Side-chain edits in a nanobody against a bacterial YlxP-like protein

The site on this bacterial YlxP-like protein poses a problem of mixed chemistry. A helix, the neighboring strands and a loop present aromatic and aliphatic side chains among amides and carboxylates, so a binder has to cover nonpolar surface while compensating any polar groups it takes out of water. The binder here is a 115-residue nanobody. All structures and outcomes below are computed predictions, and none has been measured in the laboratory.

Target sequence: MVVALLTVEILVPGSASLKEKRGVVKRIKDRSRNKFNISVAEVDFQDKWQRAKLAFALVGSDHKNAETTMQKLFQMLDSDYGFEIVNFNFEFL

Starting nanobody: QLQLVESGGGLVQAGGSMRLSCAASRNADIAGWGWHRQAPGKQRELVAKINDGGTNYADSVKGRFTISRDNTKNTVYLQMNSLKVEDTAVYYCAAVTFSENKRYWGQGTQVTVSS

Residues are numbered sequentially along each chain, without an antibody numbering scheme, and belong to the binder unless assigned to the target. Each trial is made on, and compared with, the current lead, which is initially the starting nanobody.

Trial 1 makes the edit S99T in CDR3, where the serine has no stable contact with the target. The edit is predicted to be neutral and is not kept. Threonine also finds no lasting partner, so its extra methyl group probably has nothing to act on.

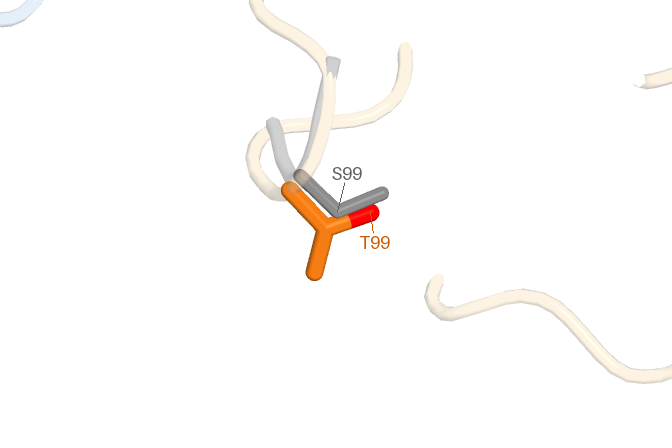
S99T, with the old side chain in gray and the new one in orange; target residues, blue in the close-ups, are too distant to be drawn here. Only one of the repeated predictions is pictured each time, with dashes for its possible hydrogen bonds; only those that persist from model to model count as bonds in the text.

Trial 2, D52E, lengthens an acidic CDR2 residue that only grazes target Q75. Predicted affinity is essentially unchanged, and aspartate stays. Glutamate meets the same glutamine just as marginally, suggesting that the added reach goes unused.

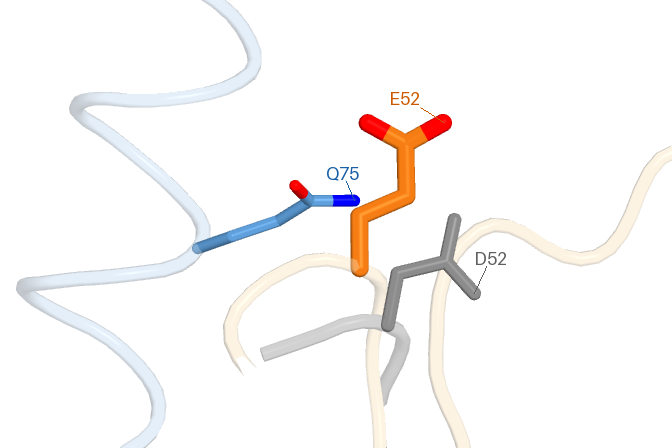
D52E beside target Q75.

Trial 3 introduces N101I in CDR3. The asparagine lies against target N89 and F90, hydrogen bonding to the former and to the backbone of the latter. Predicted affinity is lower, and the edit is dropped. The variant cannot be placed reliably on the target, so its contacts are unknown, but a plausible cause is that an isoleucine side chain cannot form hydrogen bonds with this strand.

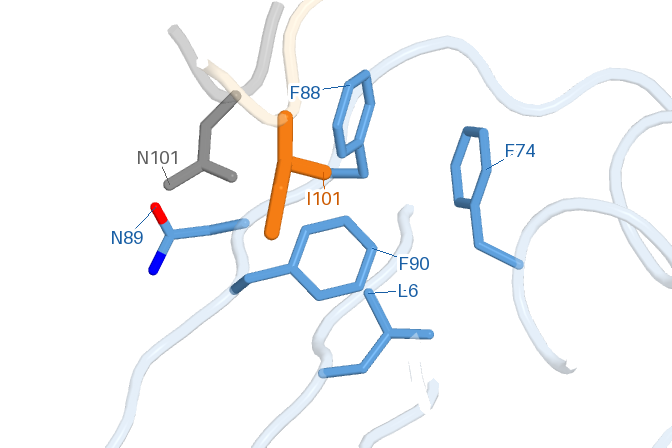
N101I laid onto the earlier design's pose, with target L6, F74, F88, N89 and F90.

Trial 4, G53V, adds a side chain at a CDR2 glycine with no persistent target contact. Predicted affinity increases greatly, and this variant becomes the current lead. Valine rests against Q75, M76 and S79 of the target helix, while binder K49 trades its salt bridge with target D78 for a hydrogen bond to the backbone of target D80. The gain likely comes from covering helix surface that glycine leaves open.

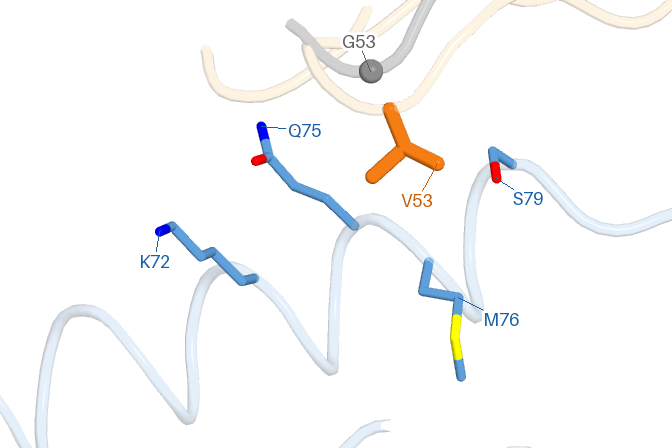
G53V with target K72, Q75, M76 and S79.

Trial 5 repeats S99T with V53 present and the serine still disengaged from the target. Predicted affinity again holds level, so the current lead stands. As before, threonine forms no steady contact.

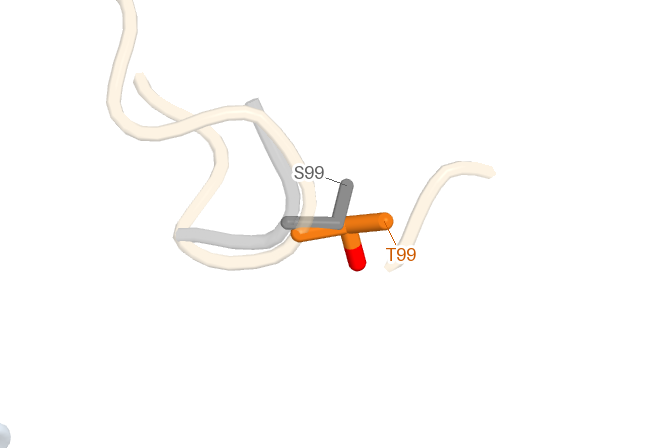
S99T, with no target residue near enough to draw.

Trial 6, F98L, replaces a CDR3 ring that touches target Q71, F74, Q75 and F90. The edit is predicted to be deleterious and is not retained. Leucine contacts target Q71, F74, F88 and F90. Elsewhere, D52 gains a backbone hydrogen bond to target Q75, and N101 loses its packing against target F88. In this design, the smaller side chain may fill the aromatic patch less well.

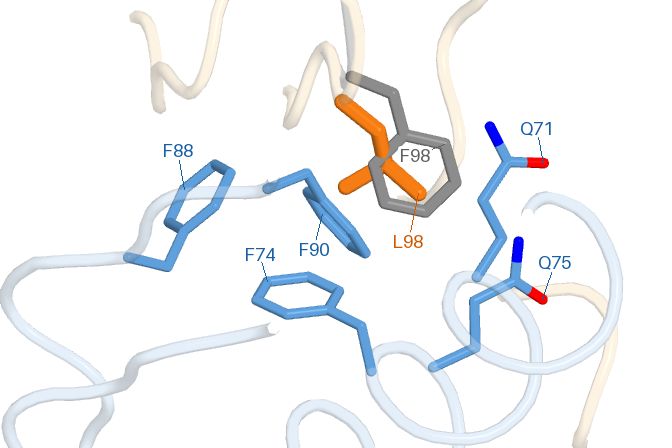
F98L among target Q71, F74, Q75, F88 and F90.

In trial 7, N101S shortens the asparagine, which now packs against target F88 and N89 and hydrogen bonds to the latter. Predicted affinity decreases, and asparagine is kept. Serine retains only the contact with target F88, although D52 gains a hydrogen bond to target Q75. Taken with N101I, this suggests that the position needs both the reach and the polarity of the amide.

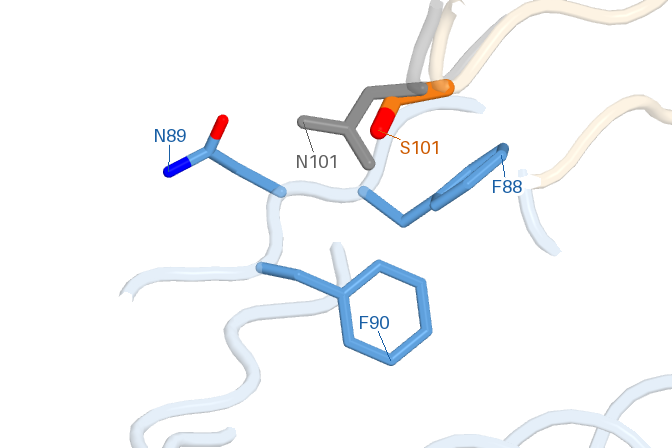
N101S beside target F88, N89 and F90.

Trial 8, F98S, puts a small polar residue in place of the ring lying against target Q71, F74, Q75 and F90. Predicted affinity is much lower, and the edit is discarded. No dependable bound arrangement emerges. Serine presumably offers too little nonpolar surface to hold CDR3 against the target's phenylalanines.

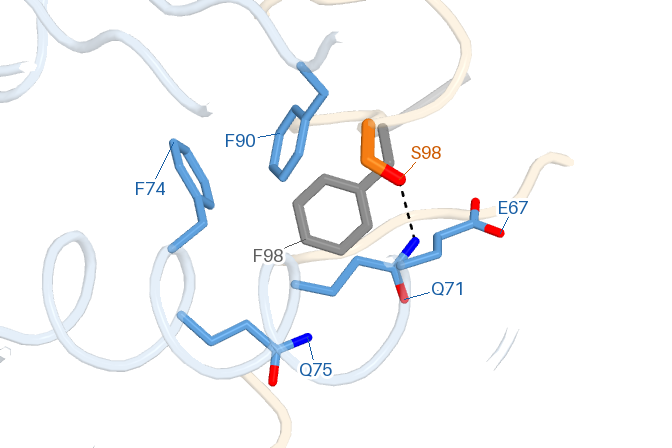
F98S with target E67, Q71, F74, Q75 and F90.

Trial 9 makes A28V in CDR1, at an alanine without stable target contacts. The edit is predicted to be beneficial and joins G53V in the current lead. Valine does not engage the target either, but A31 now touches target Q71, D52 hydrogen bonds to target Q75, and F98 gains target L6 while losing target Q75. The effect appears indirect, perhaps because the branched side chain changes how the loops settle.

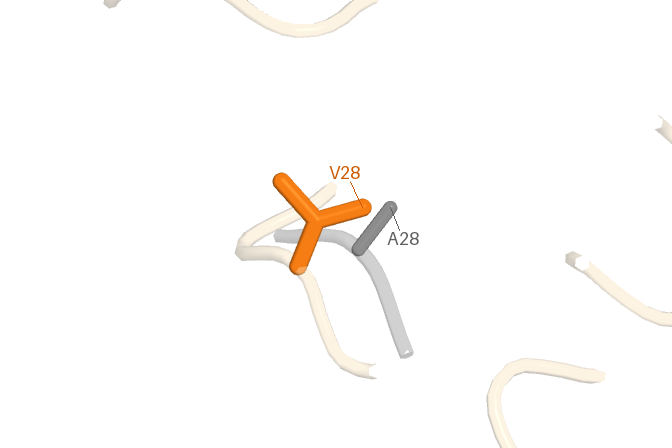
A28V, with no target residue near enough to draw.

Trial 10, V53G, removes the side chain that covers target Q75, M76 and S79. Predicted affinity decreases sharply, so valine remains. Glycine merely brushes target S79. The result mirrors trial 4 and supports the inference that packing against the helix matters, with or without V28.

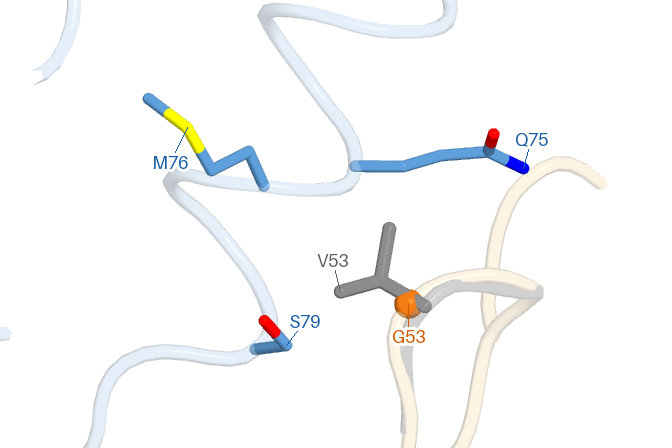
V53G beside target Q75, M76 and S79.

Trial 11 combines V96I and F98I in CDR3. V96 touches target F74 and F88, while F98 in the current lead spans target L6, E67, M70, Q71, F74, F88 and F90. The pair is predicted to be strongly deleterious, and neither edit is kept. I96 preserves the valine's contacts, but I98 reaches only target Q71 and F90, and A31 loses target Q71. Poorer coverage of the aromatic patch is a possible cause, though the effects of the two edits cannot be separated.

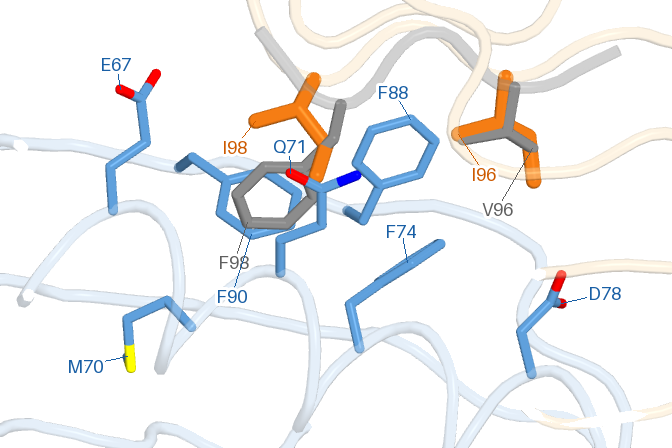
V96I and F98I with target E67, M70, Q71, F74, D78, F88 and F90.

Trial 12 applies F98L alone to the current lead, replacing the ring that makes those same broad contacts. Predicted affinity is higher, and leucine is carried forward. It packs against target Q71, F74 and F88, while A31 gains target F74 and Y57 gains a backbone hydrogen bond to target Y81. Only A28V distinguishes this background from that of trial 6, where the outcome is the opposite. With V28 present, the smaller residue may let the other loops sit closer to the target.

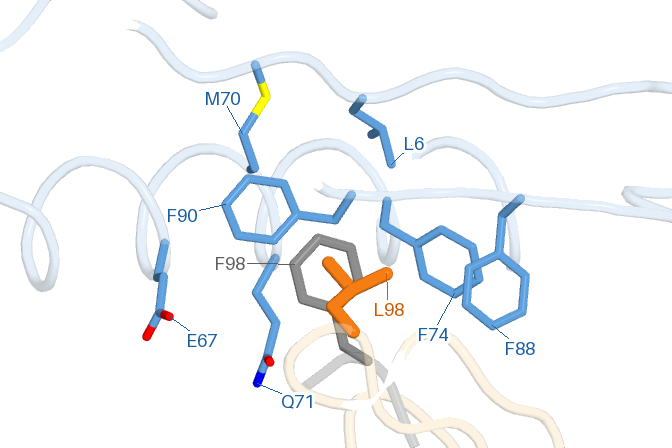
F98L among target L6, E67, M70, Q71, F74, F88 and F90.

Trial 13, T55V, exchanges a hydroxyl for a methyl group at a CDR2 residue in marginal contact with target Y81. The predicted effect is neutral, and threonine stays. V55 makes a backbone hydrogen bond to target Y81 as Y57 loses its own, so the changes may cancel.

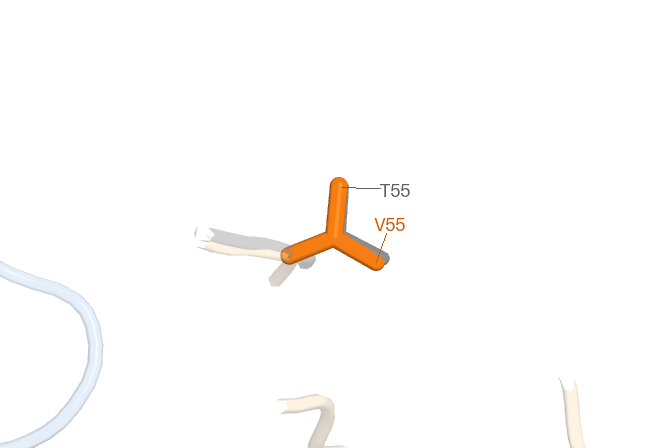
T55V, with no target residue near enough to draw.

Trial 14 returns to S99T, now next to L98, with the serine still lacking a steady partner. Predicted affinity is about the same, and the edit is not adopted. Threonine does touch target E67 here, but this contact with a charged residue seems to be worth little.

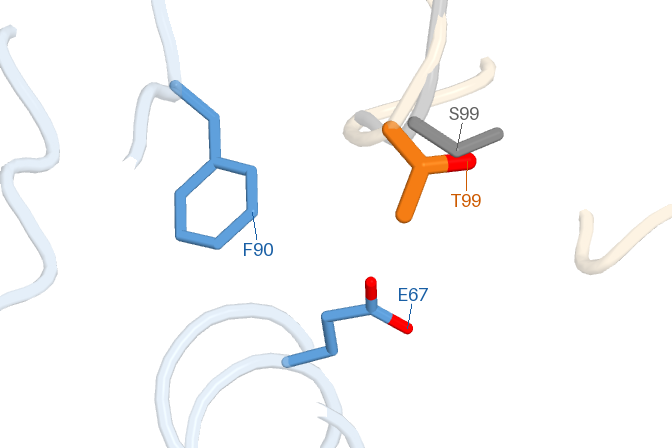
S99T with target E67 and F90.

Trial 15 pairs T97V with K102S, at CDR3 residues that each only skim target F88. Predicted affinity increases, and both edits enter the current lead. V97 has no stable target contact and S102 remains marginal, so the contacts do not explain the gain. A change in loop conformation or the removal of a positive charge could contribute, but neither edit can be credited alone.

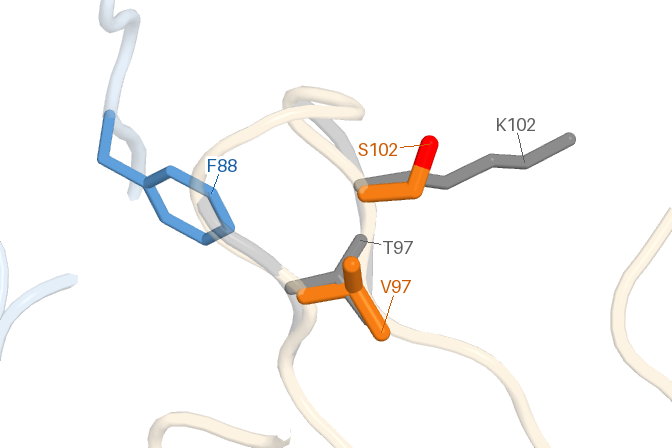
T97V and K102S near target F88.

Trial 16, L98W, enlarges the residue that sits against target Q71, F74, F88 and F90. Predicted affinity is lower, and leucine is retained. Tryptophan keeps those contacts, adds target L6, E67 and M70, and hydrogen bonds to that glutamate. However, A31 loses target Q71 and F74. K49 also gains contact with target S79 and gives up its salt bridge to target D78, which pairs with binder R103 instead. The bulky indole may win its own contacts at the expense of the fit of CDR1.

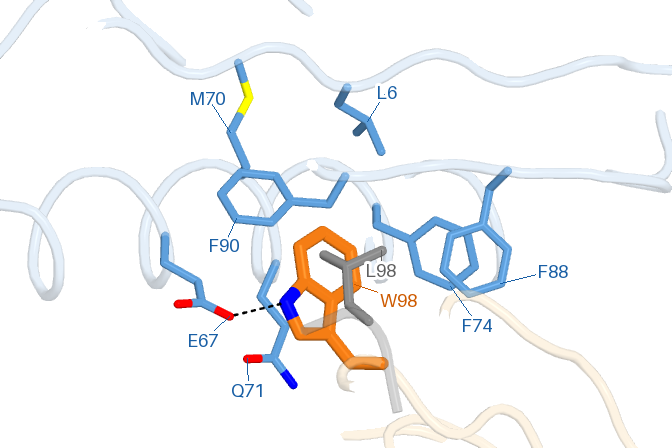
L98W among target L6, E67, M70, Q71, F74, F88 and F90.

Trial 17 makes N56Q in CDR2, where the asparagine touches target S79 and Y81 and hydrogen bonds to the backbone of that serine. The edit is predicted to be neutral and is left out. Glutamine bonds to the backbone of both target S79 and D80 and still touches target Y81, but its packing against the serine is lost, as is the bond from binder Y57 to target Y81. These gains and losses probably offset each other.

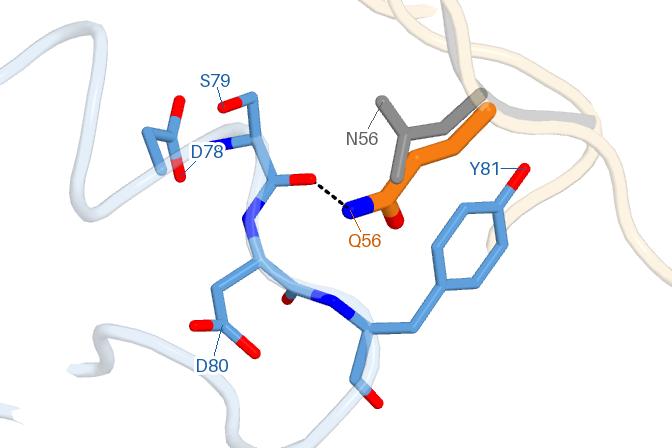
N56Q with target D78, S79, D80 and Y81.

The best design overall carries A28V, G53V, T97V, F98L and K102S. Its predicted affinity is much higher than that of the starting nanobody, and its interface is modelled with confidence.

Final sequence: QLQLVESGGGLVQAGGSMRLSCAASRNVDIAGWGWHRQAPGKQRELVAKINDVGTNYADSVKGRFTISRDNTKNTVYLQMNSLKVEDTAVYYCAAVVLSENSRYWGQGTQVTVSS

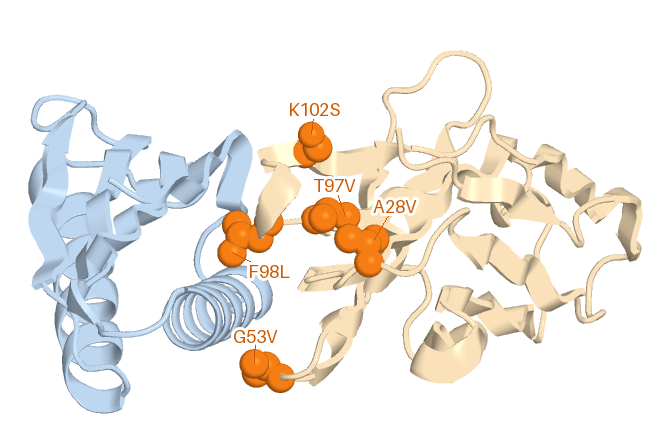
The final complex, with the target in pale blue, the binder in pale orange and the side chains that differ from the start as orange spheres.

Against this target, the predictions favor well-fitted nonpolar side chains surrounded by hydrogen bonds. Binder V53 covers the target helix around Q75 and S79, while binder V96 and L98 meet the target's aromatic patch of F74, F88 and F90. Position 98 calls for a sizeable hydrophobic residue, with leucine preferred when V28 is present and phenylalanine preferred alongside A28. Position 101 favors asparagine, whose amide can bond to the target strand at N89 and F90. In the rest of the modelled interface, binder A31, N51 and D52 hydrogen bond to target Q75, binder K49 pairs with target D78, and binder N56 and Y57 bond to target S79 and Y81, respectively. V97 and S102 are favored together despite making little contact.

The predictions disfavor glycine at 53, serine or tryptophan at 98, isoleucine at 96 and 98 together, and isoleucine or serine at 101, and they are indifferent to the conservative edits tried at 52, 55, 56 and 99. Extra contacts at one residue do not ensure higher predicted affinity, so a side chain is best judged together with the fit of the neighboring loops.